# Editing an antibody against a Parabasalia ubiquitin family protein

The target, a ubiquitin family protein from Parabasalia or one domain of it: MDNLDNQNTQVKEDGQEDGAGTINITITDPQGDEVLFKIKRTAKMRRLFSAYCKRMSVDPDSMRFFHQGERINDDDTPDSLVLKDGAKIDAFVRQVAGAF

The starting antibody Fv: VH: EVQLQQSGPELVQPGASVKISCKTSGYDFTYEMMHWVKQSHGKSLEWIGGIYPLTGQASYKQSFKDKATLTVDKSSSTAYMELNSLTSEDSAVYYCATENLDYWGQGTLVTVSA VL: DILLTQSPAILSVSPGERVSFSCRASQSVSGYLHWFQQRINGSPRLLIEYASDLLSGIPSRFSGSGSGTDFTLTINSVESEDIADYYCQQGYSPLTTFGSGTKLEIK

Backbone model:
């Protein structure tokens, strides 16, 4: 059973396709905990990463974000990355030895 | 079309409490952190704290941890801030704002006077 | 806490002049520096996010630059509607902070 540490439930929302140009994205931290976001397809990914880091109380420079093994740039958008609803992004801490 | 509508001005006595509401529309309230900000007359803006409506988890600037309590009502898309044990130092305009600080409420004036 | 120092406290310029607002952070905020306008009796209005990204609906005479600790907001040709207080804000730290503000006056 997931607890408050994940911030979100581990629910997949496959039926949520309207949103007038929004997309659901799951960010998974190194511990496997998932955080769910809903953003506009035209929003710059730096907005998403900033929101993630704020919620996790970490410095943005300490984190790196990947989609399917490729690093995501701050100026990318869901549209420029051709992300589909429910896309998963992996978050990594630069100093892996100290990451939890 | 995003709107944040705050409750009206409060004139209160020292030692009292007030609860300010921020009713939202035009966006998905559950998935965006709500910020609260204080502005004393003629002064800069001061972040008080924020609350994530999905989980109800709140975080506070240290100086406000014993002063402010943030809550939400997801069913009405409304955020609340309660200020307790009011003193003249708490007289200010208080704002709610969306996660990216791109939409703000109109402000709620709180005046604490004997 | 990350202190944001804005200078000068008051800028007084004529219409059509170019004006620049300075914001200096006590430690690096990378590119997580944002600019707000607040007119008298108004709510803060986000102008520029991430140092240089102009928000939709903001006139193109506004621009921003900088990284790390030194940031600048520029109005290319000041108009009377630009009379306001201007604040920088850092979103780098979980404890977000605002600058001291610069008041823009039109002489």
């Amino acid at each position: 059973m997931d607890n408050l540490d994940n911030q979100n439930t581990q629910v997949k929302e496959d039926g949520q396709e309207d949103g007038a140009g929004t997309i659901n994205i799951t960010i998974t931290d190194p511990q496997g905990d998932e955080v769910l976001f809903k953003i506009k397809r035209t929003a710059k990914m730096r907005r998403l990463f900033s929101a993630y880091c704020k919620r996790m109380s970490v410095d943005p420079d300490s984190m790196r974000f990947f989609h399917q093994g490729e690093r995501i740039n701050d100026d990318d958008t869901p549209d420029s990355l051709v992300l589909k609803d429910g896309a998963k992004i992996d978050a990594f801490v630069r100093q892996v030895a100290g990451a939890f | 079309e995003v709107q944040l509508q705050q409750s009206g001005p409060e004139l209160v006595q020292p030692g009292a409490s007030v609860k300010i509401s921020c009713k939202t529309s035009g966006y998905d309230f559950t998935y965006e952190m709500m910020h609260w900000v204080k502005q004393s007359h003629g002064k800069s803006l001061e972040w008080i704290g924020g609350i994530y409506p999905l989980t109800g988890q709140a975080s506070y600037k240290q100086s406000f941890k014993d002063k402010a309590t943030l809550t939400v009502d997801k069913s009405s898309s409304t955020a609340y801030m309660e200020l307790n044990s009011l003193t003249s130092e708490d007289s200010a305009v208080y704002y709610c704002a969306t996660e990216n600080l791109d939409y703000w409420g109109q402000g709620t004036l709180v005046t604490v006077s004997a | 806490d990350i202190l944001l120092t804005q200078s000068p406290a008051i800028l007084s310029v004529s219409p059509g002049e170019r004006v620049s607002f300075s914001c200096r952070a006590s430690q690096s905020v990378s590119g997580y520096l944002h600019w707000f306008q607040q007119r008298i009796n108004g709510s803060p209005r986000l102008l520029i996010e991430y140092a240089s990204d102009l928000l939709s609906g903001i006139p193109s005479r506004f621009s921003g630059s900088g990284s790390g600790t030194d940031f600048t907001l520029t109005i290319n040709s000041v108009e009377s509607e630009d009379i306001a207080d201007y604040y920088c804000q850092q979103g780098y730290s979980p404890l977000t902070t605002f600058g001291s503000g610069t008041k823009l006056e039109i002489k």

The site is rich in positive charge. Its helical parts present R46, R47, K54 and R55 alongside S50, A51, P60 and the acidic D61. Strands contribute L36, F37, K38 and I39, and nearby loops carry K44, D59 and D75.

Antibody residues are labelled heavy or light and numbered sequentially along each chain; unlabelled residues are the target's. All structures and outcomes here are computed, and none has been checked by experiment. Each trial edits the best design so far, the baseline, and is compared with it.

## Trial 1: heavy M33W and light D53Y

Heavy M33, in CDR-H1, grazes K54 and R55. Light D53, in CDR-L2, forms salt bridges with K44 and R46 but sits near the like-charged D75.

Predicted affinity falls sharply, and the pair is dropped. The variant cannot be placed reliably on the target. Lost salt bridges or crowding by two large rings could be responsible.

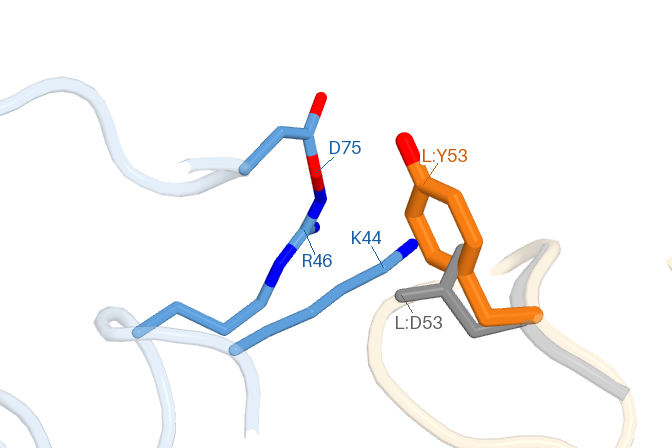
Light D53Y overlaid on the baseline pose near K44, R46 and D75, with the old side chain gray, the new one orange and target residues blue. In every panel, a dashed line is a polar contact in that particular model; a bond that most other predictions lack is treated as absent in the text.

## Trial 2: light S30K and light Y50Q

Light S30, in CDR-L1, brushes D61, while light Y50, in CDR-L2, lies against R46, R47 and S50.

This is a much poorer predicted binder, again without a trustworthy pose, and it is discarded. Removing a ring from beside two arginines and adding positive charge are both plausible causes.

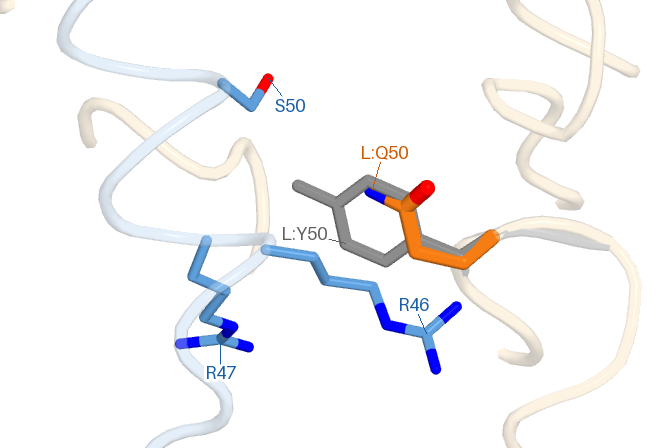
Light Y50Q overlaid on the baseline pose, beside R46, R47 and S50.

## Trial 3: heavy L54I

Heavy L54, in CDR-H2, has no consistent contact with the target.

Predicted affinity is essentially unchanged, so leucine stays. The pose shifts and isoleucine just reaches R55, but a hydrocarbon side chain probably has little to offer that charged group.

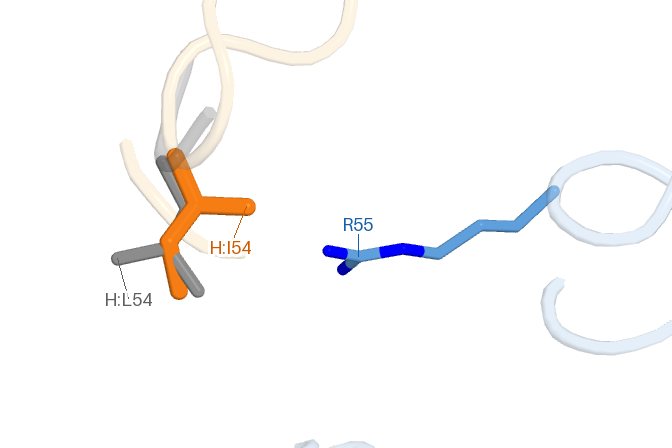
Heavy L54I near R55, with the old binder overlaid on the new pose.

## Trial 4: heavy M33H/T55S

Heavy M33 lightly touches K54 and R55; heavy T55, in CDR-H2, makes no lasting contact.

The modelled interaction gets weaker, and neither edit is kept. Histidine rests against R55, serine skims it, and light Y50 loses S50. These contacts do not clearly explain the decline.

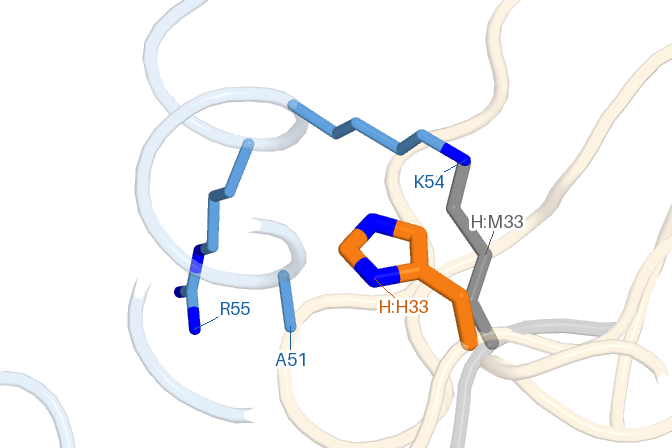
Heavy M33H beside A51, K54 and R55.

## Trial 5: heavy E32R and light E49R

Heavy E32, in CDR-H1, sits at the edge of R55. Light E49, a framework residue, forms a salt bridge with R47.

Predicted affinity falls steeply, no dependable pose emerges, and the baseline stands. Both edits reverse a negative charge beside a target arginine, so repulsion is likely, though their shares cannot be separated.

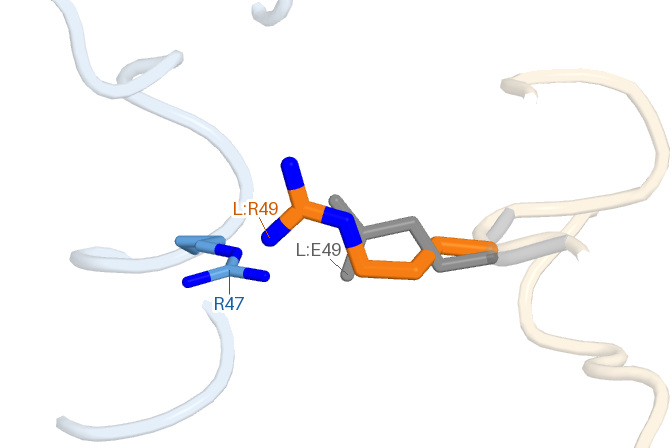
Light E49R overlaid on the baseline pose, next to R47.

## Trial 6: heavy N100E

Heavy N100, in CDR-H3, packs against R47.

The variant is a poorer predicted binder and is set aside. Glutamate hardly reaches R47, and light Y50 loses S50. R47 already pairs with heavy D102 and light E49, so a third acid may pay for shedding water without earning a salt bridge.

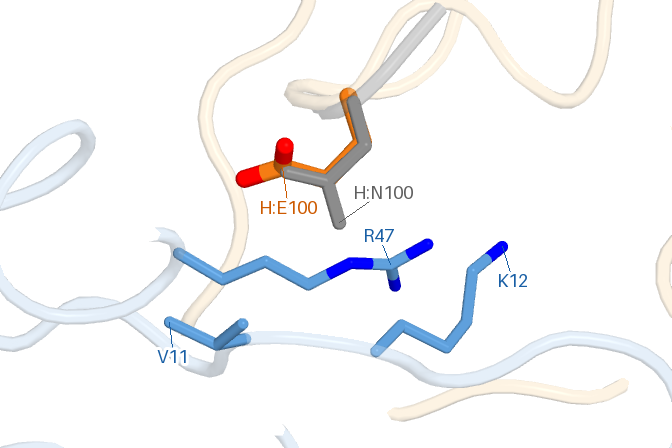
Heavy N100E with R47, V11 and K12.

## Trial 7: heavy N100W and light L55Q

Heavy N100 rests on R47, while light L55, in CDR-L2, has no regular target contact.

Predicted affinity rises, and both edits enter the baseline. Tryptophan covers R47 and A51 and hydrogen bonds to the R47 backbone. Glutamine grazes R47, and light Y50 leaves S50. A broad ring plausibly suits this stretch of helix better than an acid, but the gain belongs to the pair.

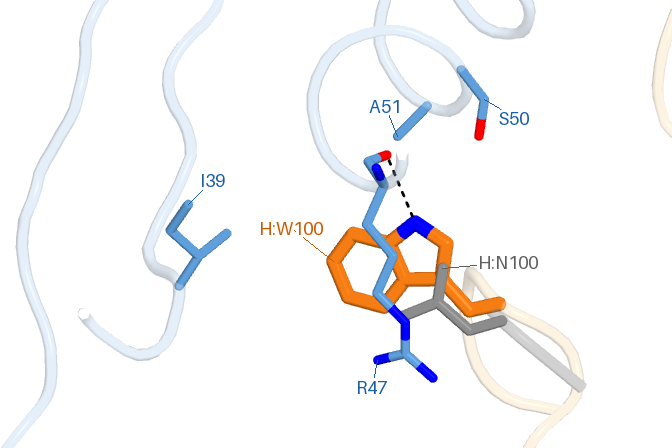
Heavy N100W among I39, R47, S50 and A51.

## Trial 8: heavy L54D

Heavy L54 still has no steady partner on the target.

The modelled interaction gets stronger, and aspartate is carried forward. It forms a salt bridge with R55 as the pose shifts and light Y50 regains S50. Since isoleucine made no difference here earlier, complementary charge is the likely reason.

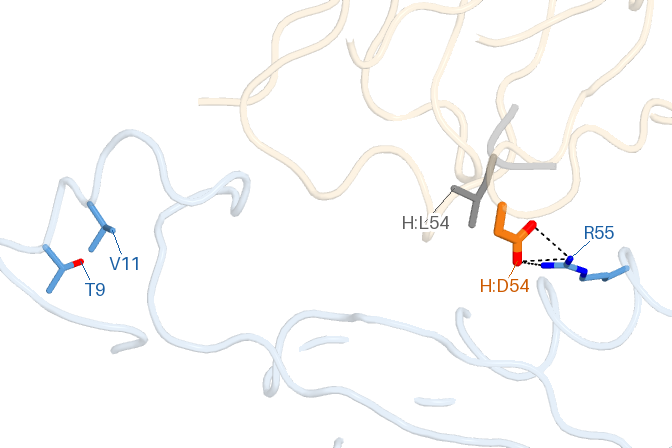
Heavy L54D with R55, T9 and V11.

## Trial 9: heavy W100Y

Heavy W100 now packs against I39, R47 and A51, with its hydrogen bond to the R47 backbone.

Predicted affinity holds level, and tryptophan remains. Tyrosine keeps R47 and A51 but gives up I39 and the hydrogen bond, while light Y50 loses S50. Aromatic cover of the helix seems to matter more than those extras.

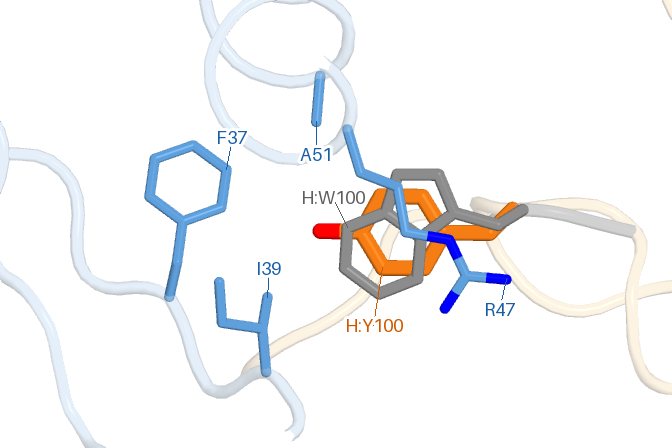
Heavy W100Y among F37, I39, R47 and A51.

## Trial 10: heavy G26D and light Y50P

Heavy G26, in CDR-H1, makes no stable contact; light Y50 spans R46, R47 and S50.

The modelled interaction gets far weaker, and the pair is rejected. Proline retains only R46, and aspartate brushes M1. In the shifted pose, heavy Y31 leaves F37 and K38, and light D53 loses its salt bridge to K44. New hydrogen bonds to R55 and a contact with F37 evidently do not compensate. Proline may distort its loop, although replacing glycine can also strain a backbone.

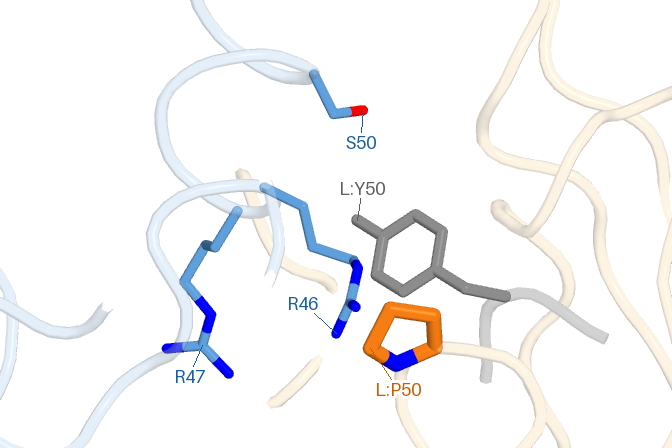
Light Y50P beside R46, R47 and S50.

## Trial 11: light Y50G/D53E

Light Y50 lies across R46, R47 and S50. Light D53 forms a salt bridge with K44, close to D75.

This is about as good a predicted binder as the baseline, which stays. Glycine barely reaches R46, and glutamate only skims K44 and R46. However, light Y32 gains R46, the light G91 backbone hydrogen bonds to S50, and heavy Y52 bonds to the R55 backbone. These may offset the losses, so a missing ring alone need not explain the earlier declines.

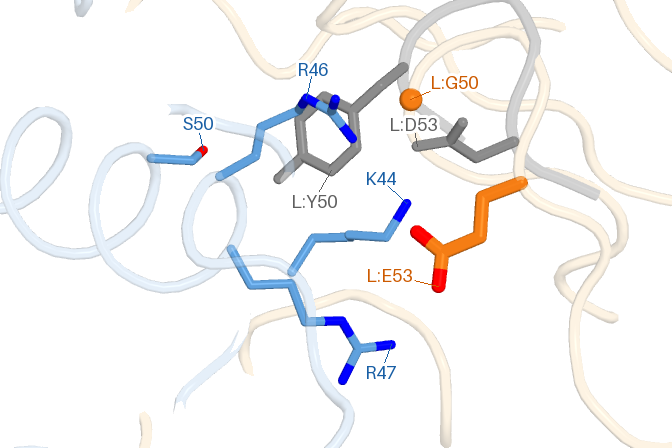
Light Y50G/D53E with K44, R46, R47 and S50.

## Trial 12: heavy Y31L and light Y92Q

Heavy Y31, in CDR-H1, covers L36, F37 and K38. Light Y92, in CDR-L3, rests on D59 and P60.

Predicted affinity hardly moves, and the edits are not adopted. Leucine keeps only L36, glutamine grazes D59, and light P94 leaves S57. Light Y50 gains a hydrogen bond to S50, which may compensate, or these two rings may contribute less than their contacts suggest.

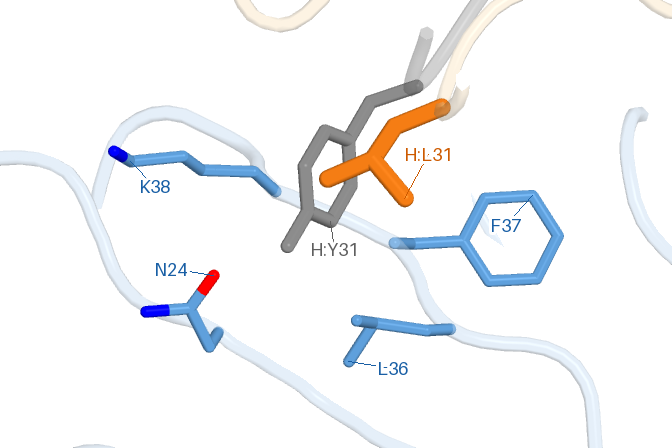
Heavy Y31L with N24, L36, F37 and K38.

## Trial 13: heavy Y103V and light Y32H

Heavy Y103, in CDR-H3, has no persistent contact. Light Y32, in CDR-L1, packs against S50 and P60.

The modelled interaction is about as strong as before, leaving the baseline in place. Valine makes no steady contact either, and histidine keeps P60, which may be enough. Light Y50 and light Y92 gain hydrogen bonds to S50 and D59 respectively, while some CDR-L3 packing is lost.

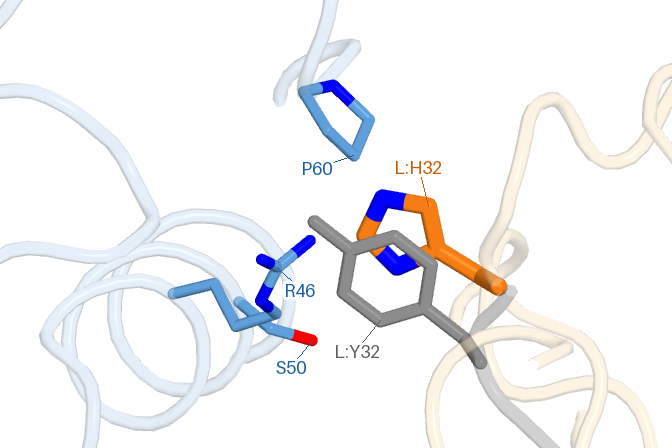
Light Y32H near R46, S50 and P60.

## Trial 14: heavy W100Y and light S93T

Heavy W100 contacts I39, R47 and A51. Light S93, in CDR-L3, hydrogen bonds to K54 through its backbone.

Predicted affinity stays about the same, so neither edit is retained. Tyrosine again covers R47 and A51. Threonine only brushes K54, but light Y92 gains a hydrogen bond to D59, perhaps an even trade.

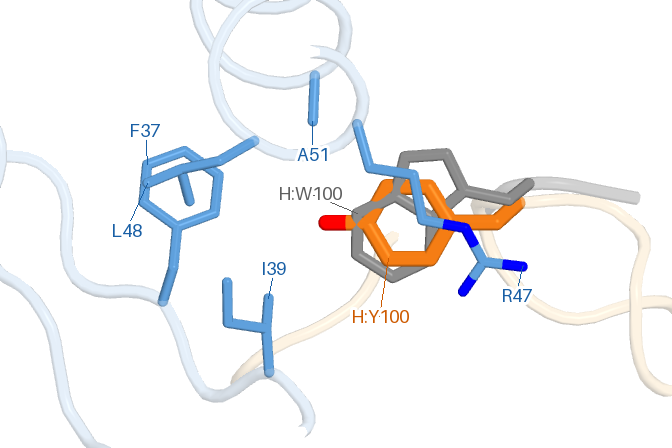
Heavy W100Y with F37, I39, R47, L48 and A51.

## Trial 15: light G91I/P94R

In CDR-L3, light G91 lightly touches S50 and K54, and light P94 sits against S57.

Predicted affinity falls, and the pair is dropped. Isoleucine adds bulk without adding contacts, while arginine hydrogen bonds to S57. The loop may need its flexible glycine, or arginine may be unwelcome near K54.

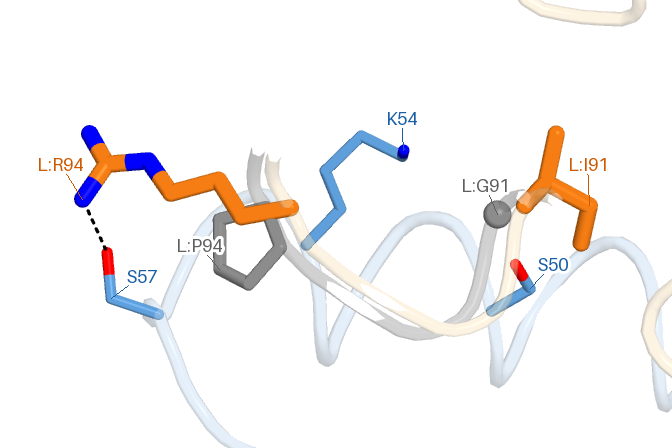
Light G91I/P94R beside S50, K54 and S57.

## Trial 16: light Y92K/P94M

Light Y92 packs against D59 and P60, and light P94 against S57.

The result is a better predicted binder and becomes the baseline. Lysine keeps P60 and forms a salt bridge with D61, while methionine lies against K54. The backbone hydrogen bond to K54 passes from light S93 to light G91, and light Y32 loses S50. Lysine probably suits this acidic corner and methionine the hydrocarbon stem of K54, but neither is tested alone.

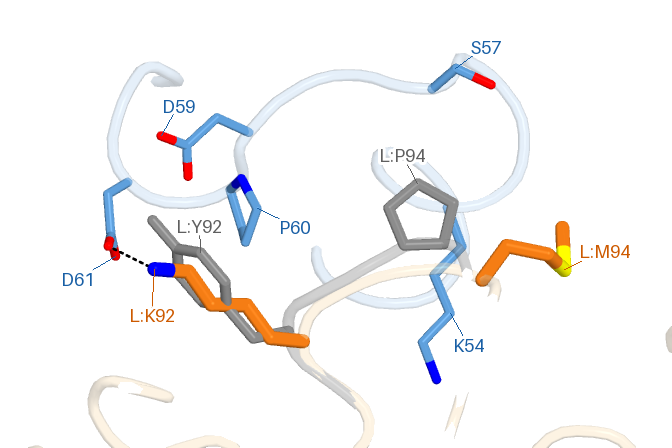
Light Y92K/P94M with K54, S57, D59, P60 and D61.

## The best design

The best design carries heavy L54D/N100W and light L55Q/Y92K/P94M. It is a far better predicted binder than the start, with a confidently modelled interface.

Its sequence: VH: EVQLQQSGPELVQPGASVKISCKTSGYDFTYEMMHWVKQSHGKSLEWIGGIYPDTGQASYKQSFKDKATLTVDKSSSTAYMELNSLTSEDSAVYYCATEWLDYWGQGTLVTVSA VL: DILLTQSPAILSVSPGERVSFSCRASQSVSGYLHWFQQRINGSPRLLIEYASDLQSGIPSRFSGSGSGTDFTLTINSVESEDIADYYCQQGKSMLTTFGSGTKLEIK

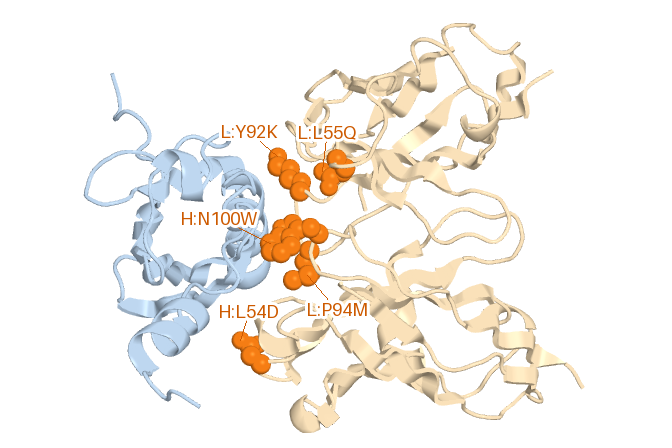
The whole final complex, with the target pale blue, the binder pale orange and side chains that differ from the start as orange spheres.

## What this target wants

The predictions favor acids placed where they can reach the target's basic residues. Heavy D54, facing R55, is the one gain traced to a single edit. Heavy D102 and light E49 pair with R47, heavy D28 with K38, and light D53 with K44 and R46. Light Q55 adds a hydrogen bond to R47.

At heavy position 100, over R47 and A51, the predictions favor a ring, either tryptophan or tyrosine, and disfavor glutamate. In CDR-L3, they favor lysine at light 92, facing D61, together with methionine at light 94 against K54. The tyrosines at heavy 31 and light 32, 50 and 92 supply packing, but each proves replaceable in at least one combination.

The main thing to avoid is turning acids into arginines beside R47 and R55. Larger rings at heavy 33, tyrosine at light 53, proline or glutamine at light 50, and light G91I/P94R also accompany lower predicted affinity, though each appears only in paired edits.